# Ranking minibinder variants against an HPt domain-containing protein

The target is an HPt domain-containing protein from Aliivibrio.

Target sequence: MNQKLKTFNVKDFENGTSTSHSSKEAYYFKRMIVEGIEKELKEIETDGVQDTIHAIKGISSYAGLNRMHEVCMRLEHYHQVMRFKLVKEILHREYQTVVNDEQFLA

Starting binder sequence: LLRSGKATIKGLKEDVADFREIVRKSGDAELHFRVFKIIAKTFRALLKKVGGPKSRLGKKAQKVFEELLRIMDNFMEKVYAAI

Predicted structure:
Amino acid sequence: MNQKLKTFNVKDFENGTSTSHSSKEAYYFKRMIVEGIEKELKEIETDGVQDTIHAIKGISSYAGLNRMHEVCMRLEHYHQVMRFKLVKEILHREYQTVVNDEQFLA
Amino acid sequence: LLRSGKATIKGLKEDVADFREIVRKSGDAELHFRVFKIIAKTFRALLKKVGGPKSRLGKKAQKVFEELLRIMDNFMEKVYAAI
């Protein structure tokens, strides 16, 4: 039975960043991750969509953001046949699940 | 796959209806993208034939093409919900 992806996977975060989730360094990594994704979402434009998706995918890959990573994997293929507004909305929705995730907030 | 392919309002409507069925029956992204591109080519040919996007028939063609975009948007909402 397939299971839905977690928003934030602590072990994947620790492996990707080489830091303990409970450490001060983890706090600063999480801030950098949020700021990095937020910057990409604020600056997204129609002719830069692929670069933005790729950048957020990269951040999500090492940060244990497994749902956001999968969203970016899907959007890499589909953004060309989607309206730009929906691409932005999906990315913003998943960004909100990240910044509201209890383990990510901890 | 597509019944029509003709650069007319009727042909474009028929192609969009066929696309809706293809998307309903298949989750194959490459197939969806290929068929979308064919219909987009038909749409552009229709616009050129009727005097551009600002013409009366050009505006009607754009409304039909917007339906194509809605089909893909709805499909992507389902993809996201499955994650």

Every structure and binding effect described here is predicted by computation, not measured.

## 1. Position 76

The starting binder is our first template, the design to beat. What happens with glutamine in place of its Met76? Computed binding goes down sharply. Methionine lies against the target's Tyr78 and Met82, whereas the variant cannot be placed reliably on the target. Glutamine has similar reach, but its polar amide probably suits these hydrophobic neighbours poorly.

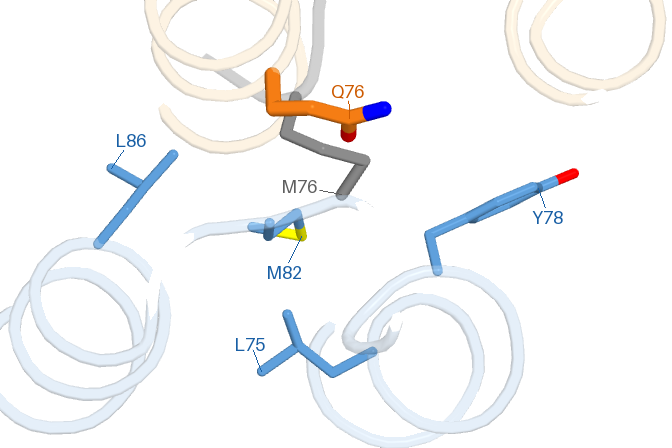
Glutamine (orange) in place of Met76 (gray), with target Leu75, Tyr78, Met82 and Leu86 in blue. Throughout, dashed lines are the polar contacts of just the one model drawn; a bond that most other predictions lack is treated as absent in the text.

## 2. Position 30

What does proline in place of Glu30 do in the binder's second helix? The ranking hardly moves, so the template stays. Glutamate only grazes target His77, and proline only grazes target Tyr78. Proline often strains a helix, but no cost shows here.

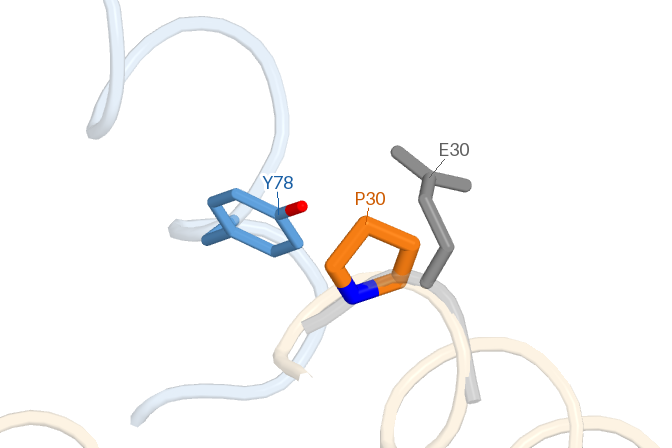
Proline in place of Glu30 near target Tyr78, with the old binder laid onto the new pose.

## 3. Position 29

One residue earlier, how does methionine in place of Ala29 fare? It brings a large predicted loss. Alanine rests against target Tyr78, and with methionine no convincing complex emerges. The space beside that ring may hold little more than a methyl group.

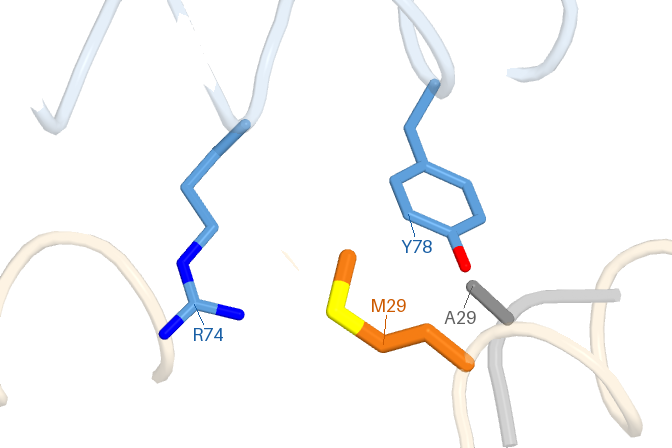
Methionine in place of Ala29, with target Arg74 and Tyr78.

## 4. Position 72

What about phenylalanine in place of Met72, in the binder's third helix? This variant ranks far lower. Methionine touches target Val81, while the variant's binding mode is uncertain. Both side chains are hydrophobic, so shape is the likely problem: a rigid ring cannot bend as methionine does.

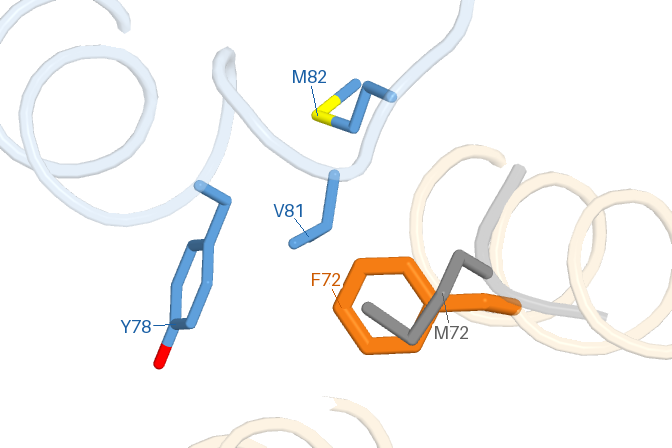
Phenylalanine in place of Met72, with target Tyr78, Val81 and Met82.

## 5. Position 80

Further along that helix, what would you expect from glutamate in place of Tyr80? The predicted effect is strongly negative. Tyrosine sits against the target's Val71, Ile90 and Arg93 and hydrogen-bonds to its Glu94; the variant finds no dependable fit. Glutamate removes the ring and would put a charge beside nonpolar residues, and either could be costly.

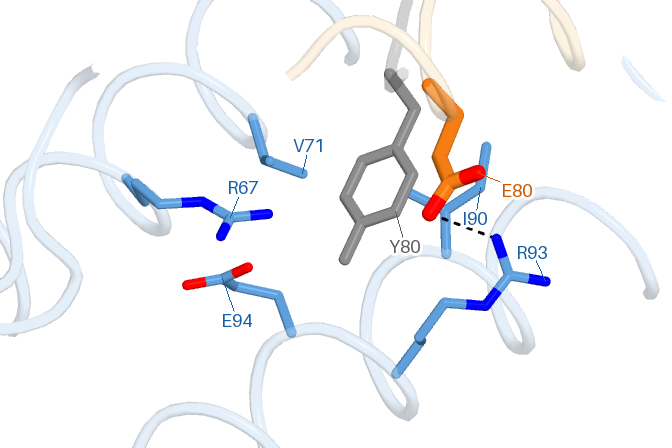
Glutamate in place of Tyr80, with target Arg67, Val71, Ile90, Arg93 and Glu94.

## 6. Position 83

How does valine in place of Ile83, the binder's last residue, compare? It ranks lower. Isoleucine reaches the target's Arg67, Glu70 and Val71, but with valine the complex is modelled without confidence. Valine is just one carbon smaller, which suggests that hydrophobic reach counts even in this terminal loop.

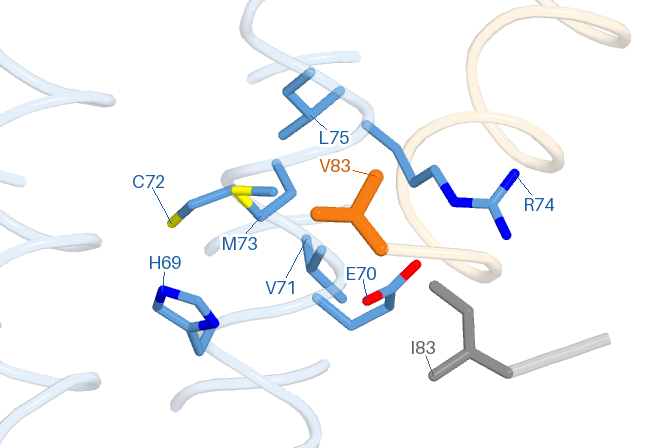
Valine in place of Ile83, laid onto the template's pose, with target residues His69 through Leu75.

## 7. Position 80

And aspartate in place of the binder's Tyr80? Computed binding goes down steeply. The ring that met target Val71, Ile90 and Arg93 is gone, and the variant has no trustworthy placement. Two acids of different lengths fare alike, pointing to a need for nonpolar bulk.

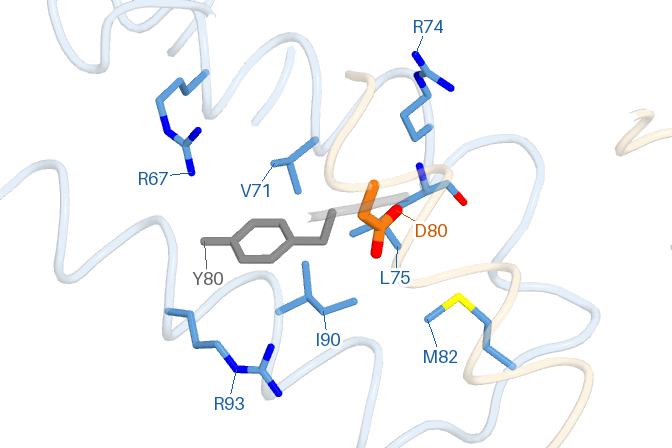
Aspartate in place of Tyr80, laid onto the template's pose, with target residues including Val71, Ile90 and Arg93.

## 8. Position 70

What follows from aspartate in place of Arg70, in the binder's third helix? The result is a large predicted gain, and this variant becomes the template. Arginine merely brushed target Arg83, another positive residue, whereas aspartate forms a salt bridge with it. Replacing a like charge with a compatible partner plausibly explains the gain. Elsewhere, binder Glu30 acquires a backbone hydrogen bond to target Tyr78.

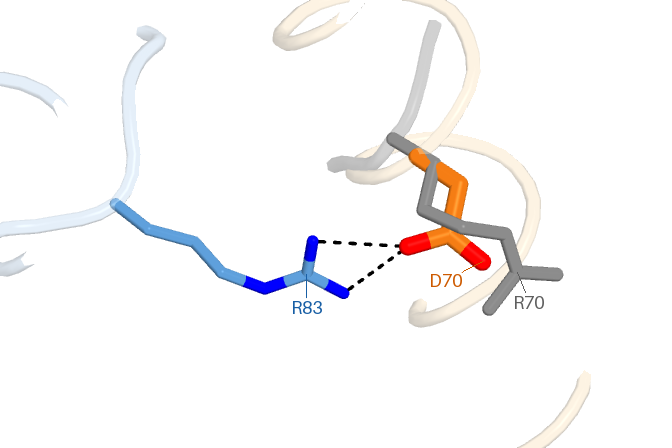
Aspartate in place of Arg70, with target Arg83.

## 9. Position 29

With Asp70 carried forward, how does the binder take isoleucine in place of Ala29? It ranks far lower. Isoleucine still touches target Tyr78, but binder Glu30 loses its backbone hydrogen bond to that residue. As with methionine, the extra bulk may prevent a close approach.

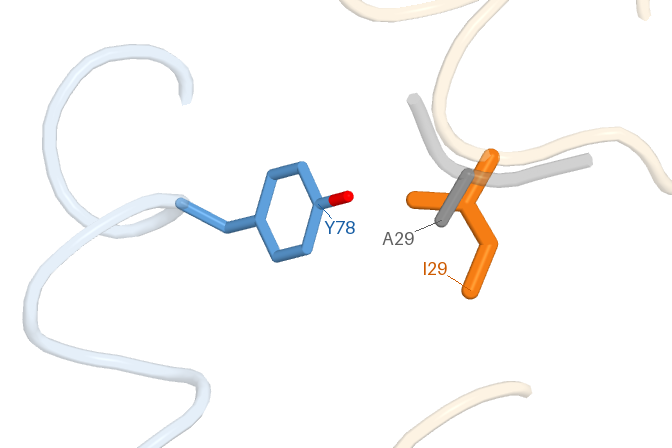
Isoleucine in place of Ala29, with target Tyr78.

## 10. Position 80

Where does histidine in place of the binder's Tyr80 land? It gives a predicted loss. In the current template, tyrosine lies among the target's Val71, Arg74, Leu75, Met82 and Ile90 and hydrogen-bonds to the Leu75 backbone. Histidine keeps most of these contacts but loses Met82 and the hydrogen bond. Its smaller, more polar ring probably fills this largely hydrophobic site less well.

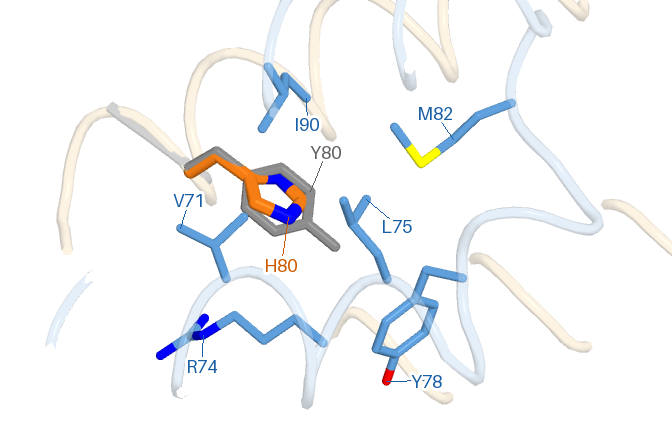
Histidine in place of Tyr80, with target Val71, Arg74, Leu75, Tyr78, Met82 and Ile90.

## 11. Position 69

What does arginine in place of Leu69 do in the binder's third helix? Computed binding stays about level, and leucine is retained. Both side chains lean on target Arg83, although arginine brings a like charge close to it. Binder Tyr80 also gains a hydrogen bond to the backbone of target Arg74. Whether these changes offset each other is unclear.

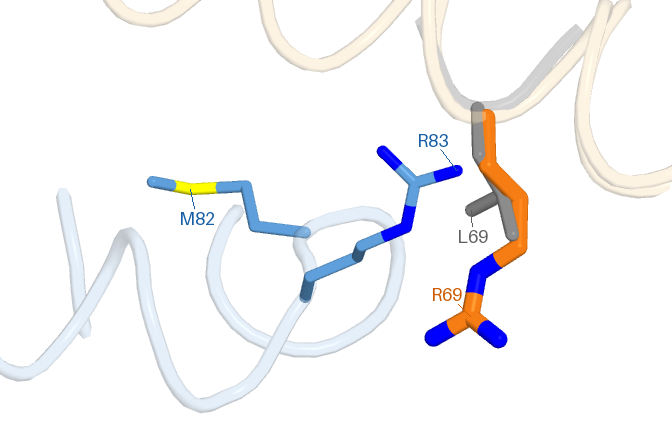
Arginine in place of Leu69, with target Met82 and Arg83.

## 12. Position 30

How about tyrosine in place of the binder's Glu30? The predicted loss is large. In this template, glutamate hydrogen-bonds to target His77 and Tyr78, besides its backbone bond to Tyr78; with tyrosine, the docking becomes uncertain. Proline was tolerated when this position had little contact, so the difference may reflect those newer bonds, tyrosine's bulk, or both.

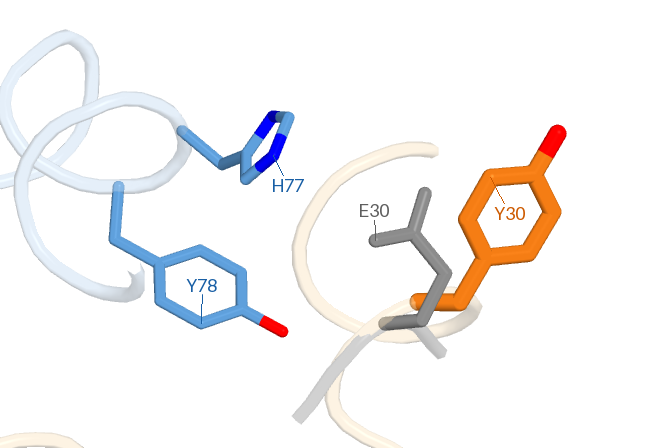
Tyrosine in place of Glu30, with target His77 and Tyr78.

## 13. Position 76

What would valine in place of the binder's Met76 bring? Its predicted effect is strongly negative. Valine still contacts target Tyr78 and Met82, yet binder Glu30 loses all its hydrogen bonds to target His77 and Tyr78. A short, branched residue may seat the binder differently. Taken with glutamine, this suggests that the position needs both length and nonpolar character.

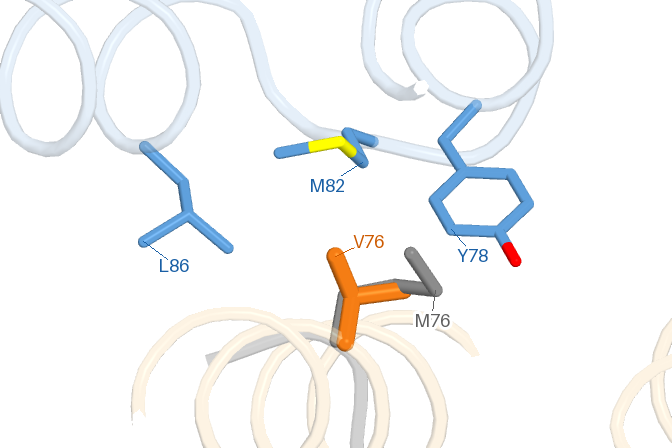
Valine in place of Met76, with target Tyr78, Met82 and Leu86.

## 14. Position 80

How does phenylalanine in place of the binder's Tyr80 fare? Computed binding goes up, and the mutation joins Asp70 in the template. The ring keeps its contacts with target Val71, Arg74, Leu75, Met82 and Ile90, giving up the hydrogen bond to the Leu75 backbone. That bond perhaps did not repay the cost of burying a hydroxyl. A preference for a large nonpolar ring also fits the losses with glutamate, aspartate and histidine.

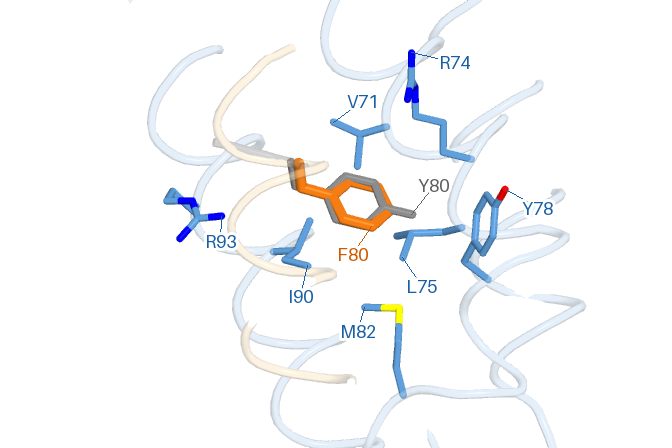
Phenylalanine in place of Tyr80, with target residues including Val71, Arg74, Leu75, Met82 and Ile90.

## 15. Position 70

What happens with threonine in place of the binder's Asp70? The predicted effect is about neutral, so aspartate stays. A hydrogen bond to target Arg83 replaces the salt bridge. A negative charge thus seems optional, and the earlier gain may owe more to removing arginine and offering a polar partner.

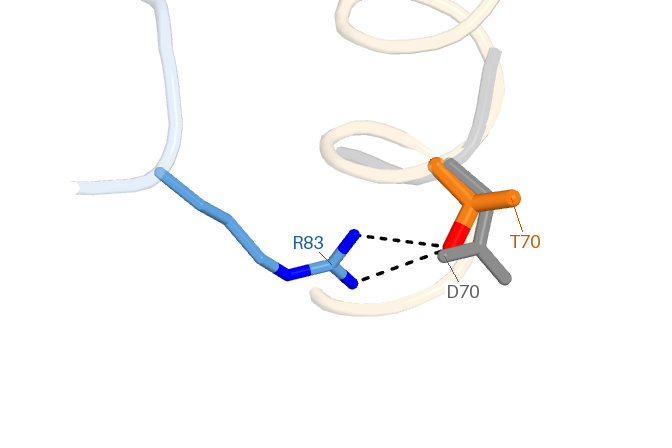
Threonine in place of Asp70, with target Arg83.

## 16. Position 81

Near the end of the binder's third helix, what comes of leucine in place of Ala81? The variant ranks about the same and is not carried forward. Alanine scarcely reaches target Lys4, while leucine makes a backbone hydrogen bond to it. The larger side chain gains no packing, which may be why it adds little.

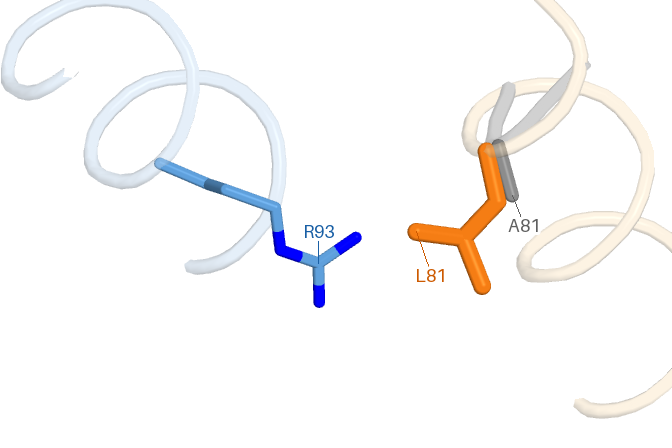
Leucine in place of Ala81, with target Arg93.

## 17. Position 56

At that helix's other end, what about aspartate in place of Arg56? Computed binding is essentially unchanged, and so arginine remains. Neither residue makes lasting contact with the target, so this charge reversal presumably has no partner to act on.

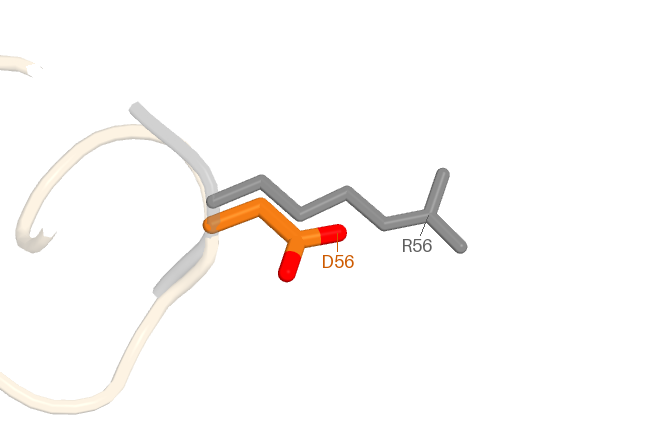
Aspartate in place of Arg56, with no target residue near enough to draw.

## 18. Position 33

Back in the binder's second helix, how does tyrosine in place of Phe33 compare? There is no clear predicted gain or loss, and the template stands. Both rings contact target His77, Tyr78 and Val81. Packing against target Gln80 gives way to a hydrogen bond, and binder Lys37 settles against target Val81. The exchange appears roughly even.

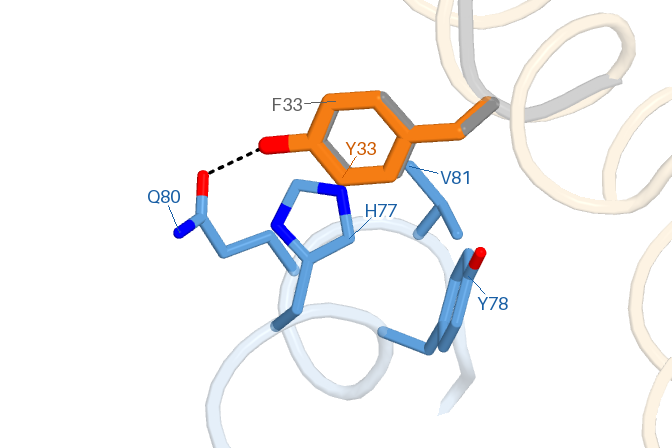
Tyrosine in place of Phe33, with target His77, Tyr78, Gln80 and Val81.

## 19. Position 69

What would you expect from phenylalanine in place of the binder's Leu69? It ranks level with the template, which keeps leucine. The ring extends the contact from target Arg83 to Val81 and Met82, and binder Lys37 again meets target Val81. The contacts do not explain why this wider footprint earns nothing.

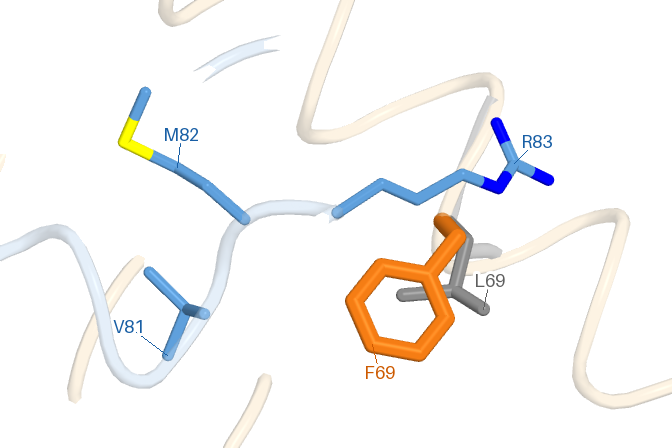
Phenylalanine in place of Leu69, with target Val81, Met82 and Arg83.

## What the target wants from a binder

The best design has aspartate in place of Arg70 and phenylalanine in place of Tyr80. It ranks far higher than the start, and its interface is predicted with confidence.

Final binder sequence: LLRSGKATIKGLKEDVADFREIVRKSGDAELHFRVFKIIAKTFRALLKKVGGPKSRLGKKAQKVFEELLDIMDNFMEKVFAAI

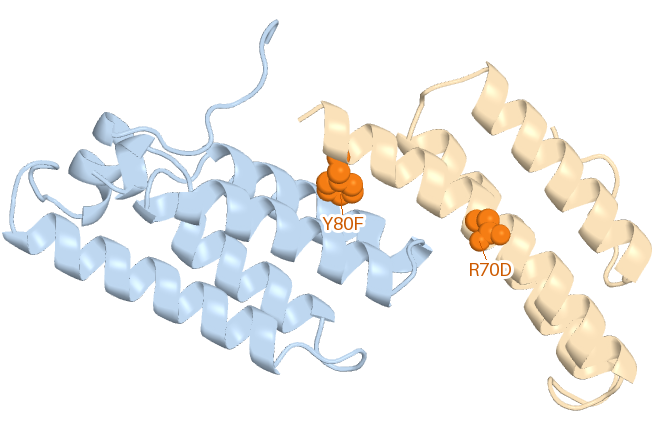
The final complex, with the target pale blue, the binder pale orange, and binder Asp70 and Phe80 as orange spheres.

The predictions favor a closely fitted hydrophobic core. Binder position 80 does best with a nonpolar aromatic ring against target Val71, Arg74, Leu75, Met82 and Ile90. Flexible methionines at binder positions 72 and 76 cover target Val81, Tyr78 and Met82, and isoleucine outranks valine at the binder's end. Against target Tyr78, binder position 29 is best kept small, while position 33 accepts phenylalanine or tyrosine.

Around that core, the predictions favor matched polar groups: binder Glu30 for target His77 and Tyr78, and aspartate or threonine at binder position 70 for target Arg83. Binder Glu66 and Asp73 also form salt bridges with that arginine, though no variant tests them. Binder positions 56, 69 and 81 tolerate the mutations tried.

For predicted binding, the things to avoid in the binder are bulk at 29, tyrosine at 30, arginine at 70, phenylalanine at 72, a short or polar residue at 76, and an acid or histidine at 80.